The starting design is a 68-residue minibinder against a DUF2513 domain-containing protein from Enterobacterales. All structures and effects described here come from computation, and none from experiment.

Target sequence: MSIPSNLDVFNETVGKTFAFLYETFPRKVTIDICALTGVSELTFEEDRSSRRQLVEALELRRDSIAWLVDAGYVSAKSSPPHYFSDAVLTAKGLELLKLDPESLKQSFGDKLVDAAKSGSMDAIKSTASSALTTGLSFAFKSLLG

Starting binder sequence: MSDEEIKRIKREIEEQYVSNRAYEARRLEEARARGASPAEIKAAEKALLQVDEDYHQRVYDLVKAQLN

The predicted pose of the binder on its target:
Amino acid sequence: MSIPSNLDVFNETVGKTFAFLYETFPRKVTIDICALTGVSELTFEEDRSSRRQLVEALELRRDSIAWLVDAGYVSAKSSPPHYFSDAVLTAKGLELLKLDPESLKQSFGDKLVDAAKSGSMDAIKSTASSALTTGLSFAFKSLLG
Amino acid sequence: MSDEEIKRIKREIEEQYVSNRAYEARRLEEARARGASPAEIKAAEKALLQVDEDYHQRVYDLVKAQLN
Repeated sequence: MSIPSNLDVFNETVGKTFAFLYETFPRKVTIDICALTGVSELTFEEDRSSRRQLVEALELRRDSIAWLVDAGYVSAKSSPPHYFSDAVLTAKGLELLKLDPESLKQSFGDKLVDAAKSGSMDAIKSTASSALTTGLSFAFKSLLG
Repeated sequence: MSDEEIKRIKREIEEQYVSNRAYEARRLEEARARGASPAEIKAAEKALLQVDEDYHQRVYDLVKAQLN
């Protein structure tokens, strides 16, 4: 695999964020994007090509978390370039992660925490994607009603 | 911006960070050692975090300017 898609990175970032905030709920915490996602901190020691790649990787992860804030799943304040302060799940985010679909036999939140602890990126990505797809279905029905 | 000006700015950013971080880290370490209140510990932790946040902001801004 040469380059992961934006959606792959988004799902992984969302899953890691949800796992972290589900486990720390209801405490307001600081998200350090580099610590959370494994993207290296930007320094002056890398060559120009590596720095561009790191900036782009950082920005995609930052934008992914910002989307969770904008979509109403997470409450946080952006603290550039790679921090979110006072981060906590909203009621909407908690409600989503507490859903326990029959196929999983556990909540999305519990599944994501387990996947994050085991280091299974496939489980993190697939569970995050499933959770957000479920949330989109719920939001769509709400708008129609 | 000239290469020499960029090198000077990088040095200034790094020197300020090392100095500020050492100061705030020592203050946090001292507060923990004397058993300071949880509120005082939290404030010292926040001050140290602010140093890291300011540094990363300055690095990011300079790198972005250099990338066009």

The binder meets the target with two helices. On helix 1, Lys10, Ile13 and Glu14 gather around Phe44 in a target loop. Helix 2 supplies the rest of the interface. Its Glu53, His56, Gln57 and Tyr60 line the target's strand and loop from Ser79 to Tyr83, while its Val59, Leu62 and Val63 cover the target's Leu42 to Phe44. The binder's Tyr60, Val63, Lys64 and Leu67 reach a charged helical stretch of the target bearing Arg51, Arg52, Glu59 and Arg62.

## Variant 1: His56 to Thr

Changing the binder's His56 to Thr, in helix 2, is predicted to weaken binding. The histidine hydrogen-bonds to target Glu41 and Tyr83 and rests against Pro81 and His82, linking separate parts of the site. Threonine is probably too short to do this, though the variant cannot be placed reliably enough to read its contacts. The starting design remains the running best.

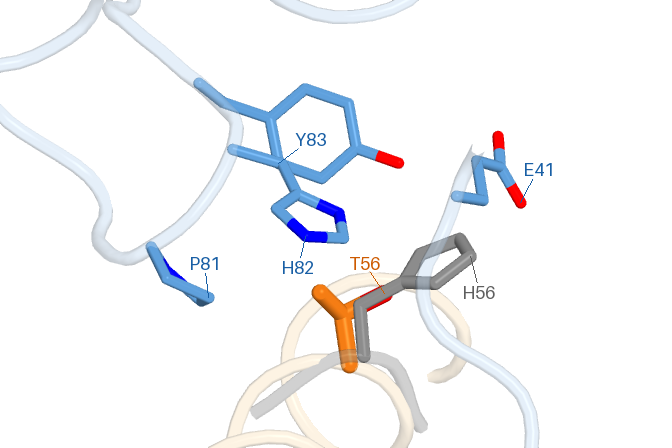
Binder His56 to Thr, with the old side chain in gray, the new one in orange, and target Glu41, Pro81, His82 and Tyr83 in blue. Only one of the repeated predictions is pictured each time, with dashes for its possible hydrogen bonds; the text follows the consensus of the predictions, so the two can differ.

## Variant 2: Glu14 to Met

On binder helix 1, Glu14 to Met is predicted to be neutral. Methionine lies against target Phe44 as glutamate does, so a more hydrophobic side chain seems to add little. Elsewhere, binder His56 gains packing with target Glu41, and binder Val63 loses it with target Leu42. The substitution is not kept.

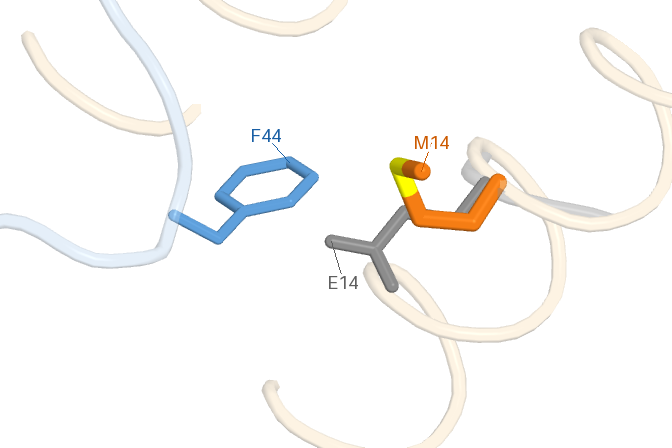
Binder Glu14 to Met beside target Phe44.

## Variant 3: His56 to Met

Predicted binding is weaker with the binder's His56 changed to Met. Methionine is long and flexible, but it is a poor replacement for a ring that hydrogen-bonds to target Glu41 and Tyr83. That reading rests on chemistry alone, since the modelled complex is uncertain. His56 stays.

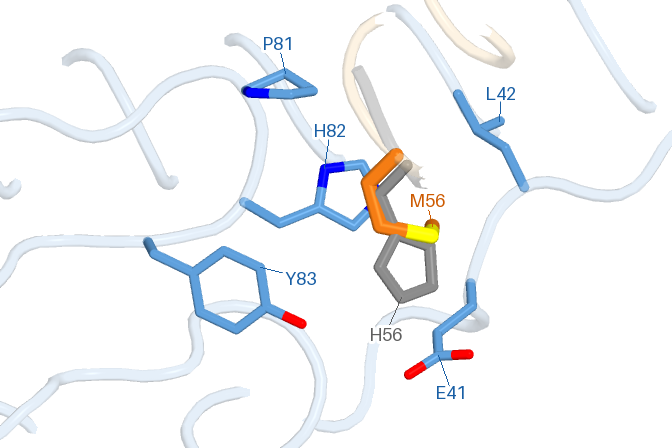
Binder His56 to Met among target Glu41, Leu42, Pro81, His82 and Tyr83.

## Variant 4: His56 to Trp

The binder substitution His56 to Trp is predicted to be deleterious and is dropped. Tryptophan retains an aromatic ring and an NH donor, yet no dependable binding arrangement emerges. Its larger ring may not fit between target Glu41 and Tyr83, or may point the donor in an unhelpful direction.

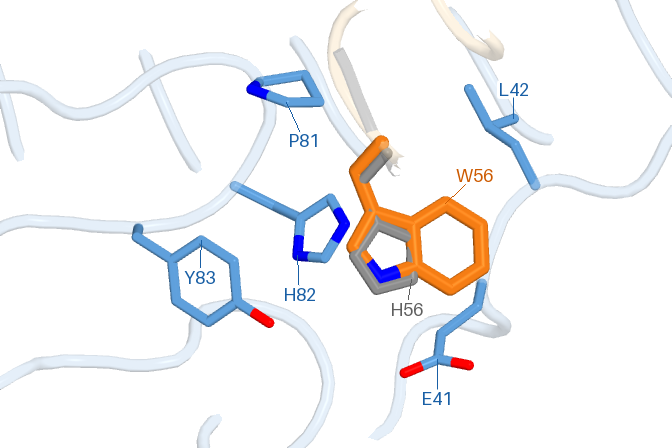
Binder His56 to Trp, shown with target Glu41, Leu42, Pro81, His82 and Tyr83.

## Variant 5: His56 to Leu

With His56 to Leu in the binder, the modelled interaction gets weaker. Leucine is close to histidine in bulk but offers no side-chain hydrogen bonds to target Glu41 or Tyr83, and the binder's placement is again unresolved. Taken together, these replacements suggest that the site needs both the shape and the polarity of histidine. The running best is unchanged.

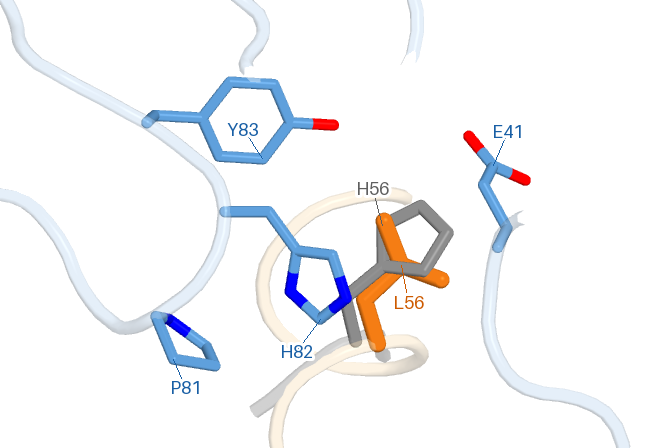
Binder His56 to Leu near target Glu41, Pro81, His82 and Tyr83.

## Variant 6: Gln66 to Glu

Near the end of binder helix 2, Gln66 to Glu makes predicted binding much stronger. Glutamine only grazes target Arg48 and Arg51. Glutamate forms a salt bridge with Arg51 and a backbone hydrogen bond with Arg48, and farther away binder His56 gains packing with target Glu41.

The two side chains are nearly the same size, so the likely cause is the negative charge, which suits this arginine-rich patch. The variant becomes the running best, and Glu66 is carried forward.

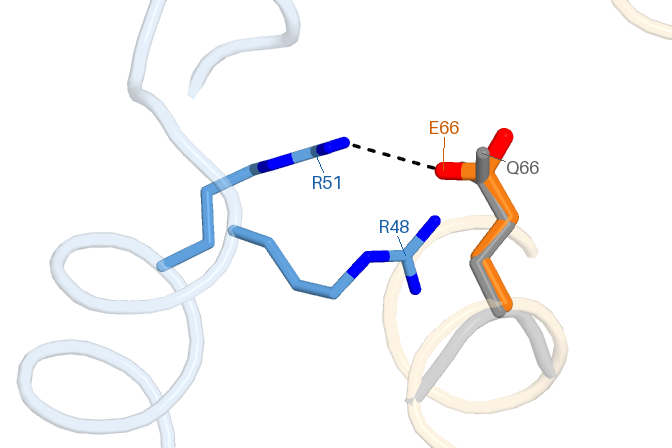
Binder Gln66 to Glu with target Arg48 and Arg51.

## Variant 7: Asp52 to Thr

Asp52 to Thr, in binder helix 2, is predicted to weaken binding. Both residues make only marginal contact with target Tyr83, so the contacts do not explain the loss. Threonine's branched side chain may sit less comfortably in the helix, or the aspartate's charge may matter. Asp52 is retained.

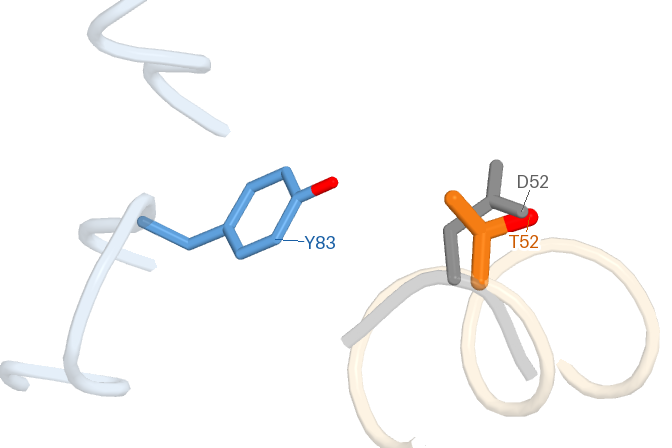
Binder Asp52 to Thr near target Tyr83.

## Variant 8: Lys10 to Met

The modelled interaction gets weaker with Lys10 to Met on binder helix 1. Methionine preserves the contact with target Phe44 and removes a positive charge close to target Arg51. Binder Ile6 now reaches Phe44, and binder Glu66 adds packing and a salt bridge with target Arg48.

However, binder Ile13 and Glu14 lose their hold on Phe44, and binder Val59 leaves target Thr43. The disturbed fit around this loop may outweigh the improved electrostatics. Lys10 stays.

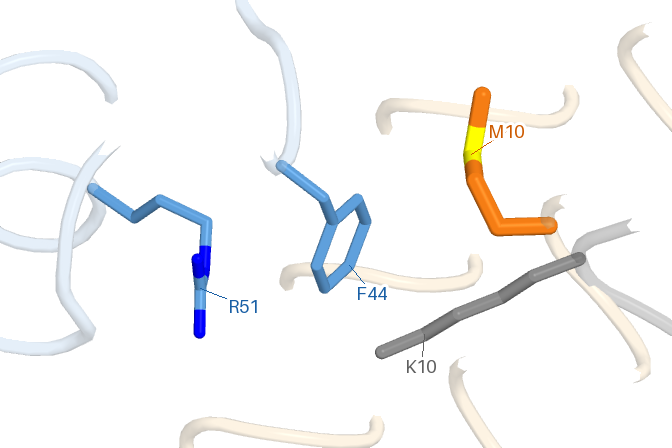
Binder Lys10 to Met with target Phe44 and Arg51.

## Variant 9: Asp52 to Trp

Predicted binding is much weaker when the binder's Asp52 changes to Trp. Aspartate only skims target Tyr83, yet with tryptophan the complex has no trustworthy geometry. The large ring might crowd this edge of the interface, or the aspartate may have a structural role that its target contacts do not reveal. The variant is discarded.

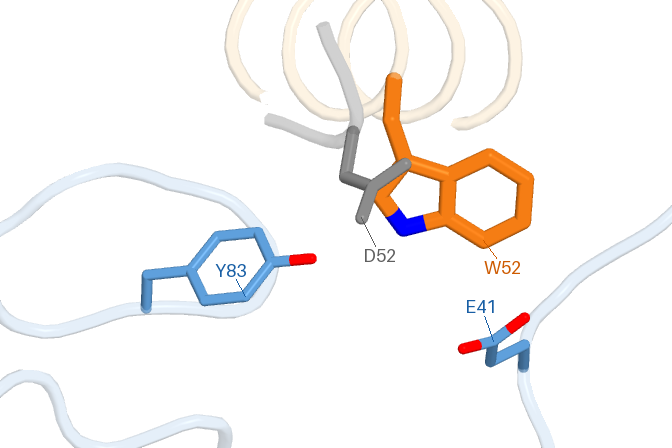
Binder Asp52 to Trp, shown with target Glu41 and Tyr83.

## Variant 10: Gln57 to Arg

In binder helix 2, Gln57 to Arg is predicted to strengthen binding. Glutamine sits against target Pro80, whereas arginine only brushes Pro80 and Pro81, so direct contacts do not account for the gain. Arginine's preference for helices or a longer-range charge effect could contribute. Arg57 joins Glu66 in the running best.

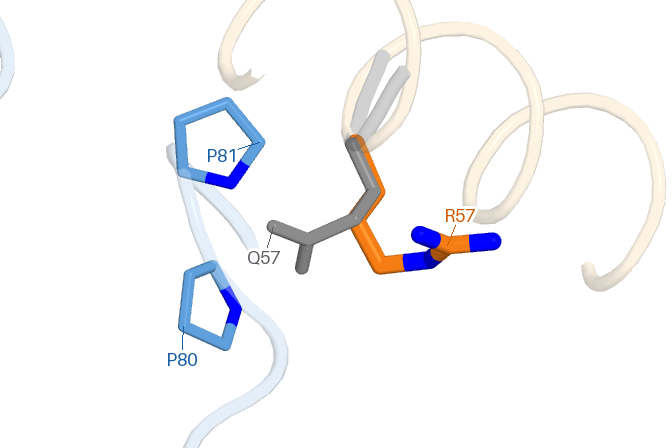
Binder Gln57 to Arg beside target Pro80 and Pro81.

## Variant 11: Lys64 to Ala

Lys64 to Ala, in binder helix 2, is predicted to be deleterious. Lysine forms a salt bridge with target Glu59, while alanine makes no lasting contact with the target. Binder Tyr60, a helical turn away, also loses its hydrogen bond to target Arg62, which suggests that the charge pair helps steady the neighboring polar contacts. Lys64 is kept.

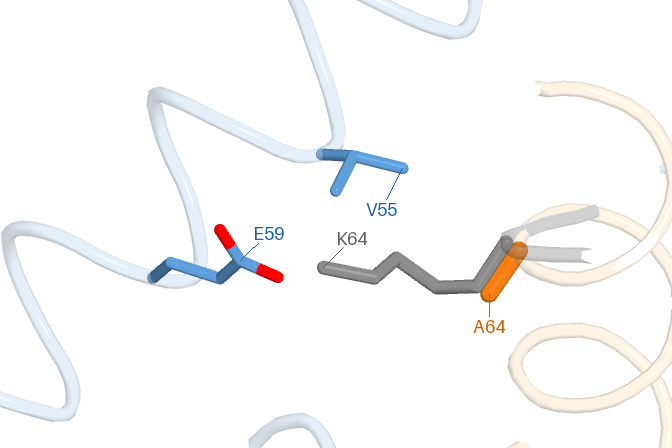
Binder Lys64 to Ala with target Val55 and Glu59.

## Variant 12: Ile13 to Tyr

Changing Ile13 to Tyr on binder helix 1 gives weaker predicted binding. Tyrosine still meets target Phe44, but binder Val63 no longer does. Both binder helices share this phenylalanine, and a larger residue on one plausibly displaces it from the other. The running best keeps Ile13.

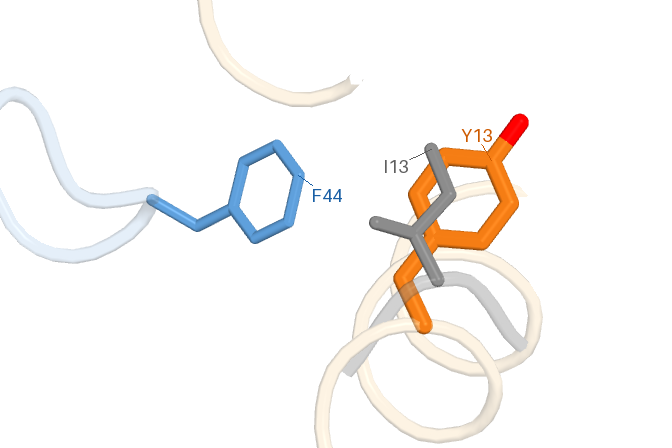
Binder Ile13 to Tyr next to target Phe44.

## Variant 13: Glu53 to Met

With Glu53 to Met in binder helix 2, the modelled interaction gets stronger. Glutamate hydrogen-bonds to target Ser79 and lies against Tyr83. Methionine gives up the hydrogen bond but keeps the Tyr83 contact, and binder Tyr60 gains packing with target Pro80.

A flexible nonpolar chain probably suits the tyrosine ring better than a carboxylate, which is costly to withdraw from water. The running best now carries Met53, Arg57 and Glu66.

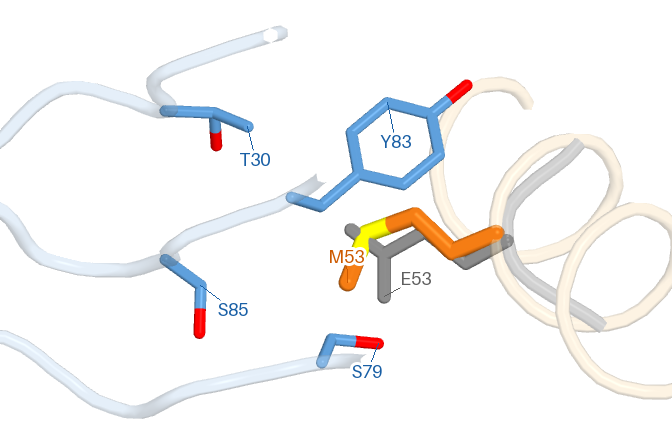
Binder Glu53 to Met among target Thr30, Ser79, Tyr83 and Ser85.

## Variant 14: Asp52 to Pro

The binder substitution Asp52 to Pro is predicted to weaken binding sharply. Contact with target Tyr83 stays faint at this position, but binder His56 loses its hydrogen bond to that tyrosine, and binder Tyr60 comes away from target Pro80. Proline lacks a backbone NH and likely distorts helix 2. Asp52 stays, and its replacements together suggest that it supports the interface indirectly.

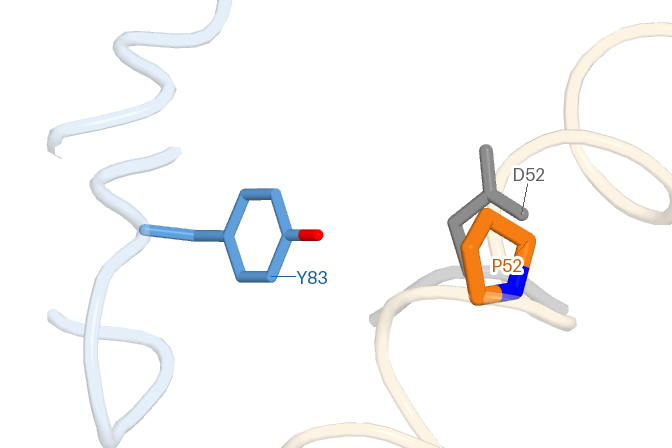
Binder Asp52 to Pro near target Tyr83.

## Variant 15: Glu14 to Asn

Predicted binding is essentially unchanged by Glu14 to Asn on binder helix 1. The shorter, uncharged asparagine maintains the contact with target Phe44, so neither glutamate's charge nor its full length appears necessary. The substitution is not adopted.

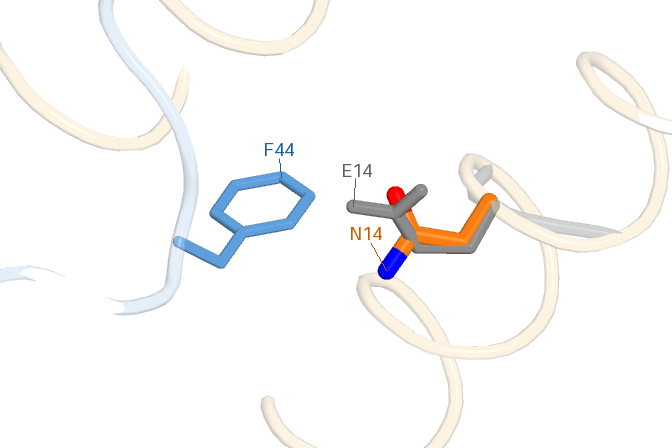
Binder Glu14 to Asn beside target Phe44.

## Variant 16: Leu62 to Ile

Leu62 to Ile, in binder helix 2, is predicted to be neutral. Either isomer leans on target Phe44, and an added contact between binder Leu67 and target Val55 brings no evident benefit. The running best retains leucine.

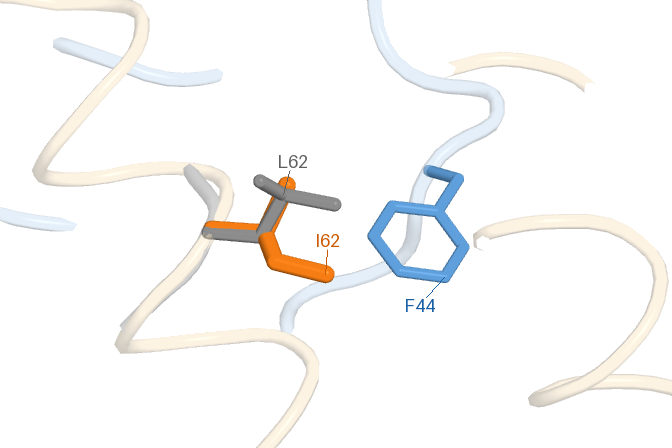
Binder Leu62 to Ile with target Phe44.

## Variant 17: Leu62 to Asp

The modelled interaction stays about the same when the binder's Leu62 changes to Asp. Although small and charged, aspartate still contacts target Phe44. This tolerance suggests a position on the rim of the interface, where a carboxylate can remain partly in water. Leu62 stays.

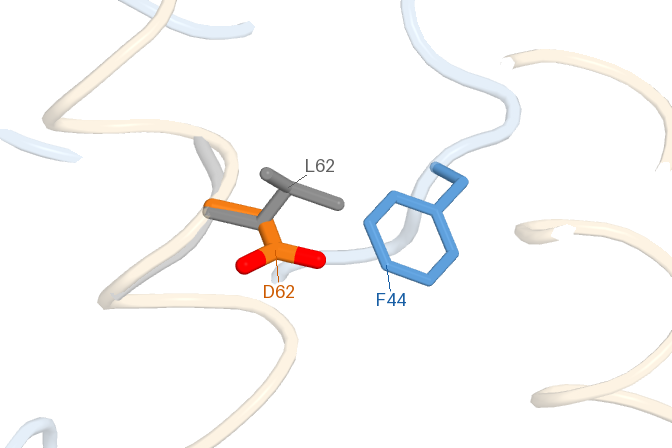
Binder Leu62 to Asp next to target Phe44.

## Variant 18: Glu14 to Met

Glu14 to Met, now made in the binder carrying Met53, Arg57 and Glu66, leaves predicted binding about level. Methionine takes over the contact with target Phe44, and no other contacts change. The position appears as tolerant here as in the starting design, and Glu14 remains.

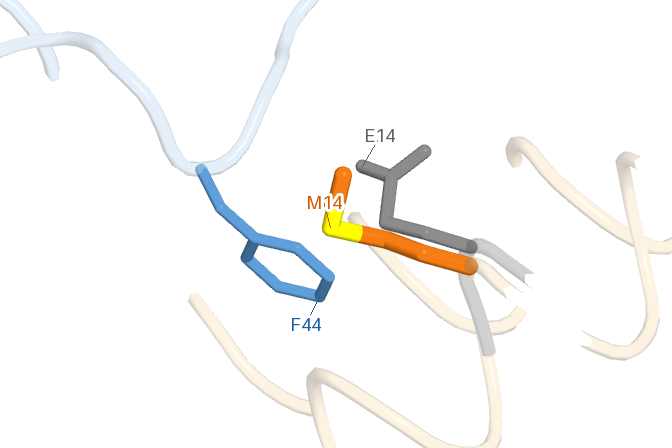
Binder Glu14 to Met, shown with target Phe44.

## Variant 19: Leu67 to Asn

At the end of binder helix 2, Leu67 to Asn is predicted to weaken binding. In the running best, leucine nestles against target Arg48 and Arg52 and makes a backbone hydrogen bond with Arg52. Asparagine holds no persistent target contact. Leucine probably fits against the arginines' nonpolar stems and so positions the backbone, which a short polar residue does less well. Leu67 is retained.

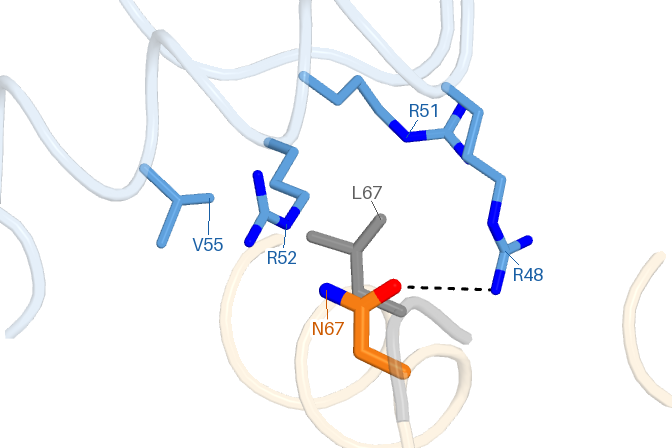
Binder Leu67 to Asn among target Arg48, Arg51, Arg52 and Val55.

## The final design

The best design overall is variant 13, which combines Glu53 to Met, Gln57 to Arg and Gln66 to Glu. Its predicted binding is much stronger than that of the starting design, and its interface is modelled with confidence.

Final binder sequence: MSDEEIKRIKREIEEQYVSNRAYEARRLEEARARGASPAEIKAAEKALLQVDMDYHRRVYDLVKAELN

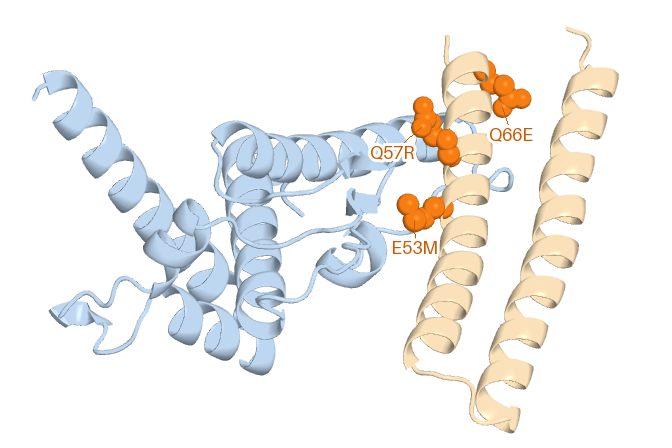
The whole final complex, with the target in pale blue, the binder in pale orange, and the substituted Met53, Arg57 and Glu66 side chains as orange spheres.

## What this target wants from a binder

The predictions favor a helix that matches each patch of the target in turn. Around target Tyr83, they favor nonpolar methionine at binder position 53 and histidine at 56, which also hydrogen-bonds to target Glu41. Along the target's charged helical surface, they favor a negative side chain at 66 for Arg51, a positive one at 64 for Glu59, and leucine at 67 against Arg48 and Arg52. Binder Tyr60 hydrogen-bonds to target Glu59 and Arg62, though no substitution tests it. Arginine is preferred to glutamine at 57, for reasons the contacts leave open.

Target Phe44 is cradled by binder positions 10, 13, 14, 59, 62 and 63. Positions 14 and 62 accept both the polar and the nonpolar residues tried, whereas Lys10 and Ile13 fare better than their replacements.

The predictions argue against replacing the binder's His56, adding bulk at 13, or shortening the side chains at 64 and 67. They also disfavor changing binder Asp52, especially to tryptophan or proline, even though it has little direct contact with the target.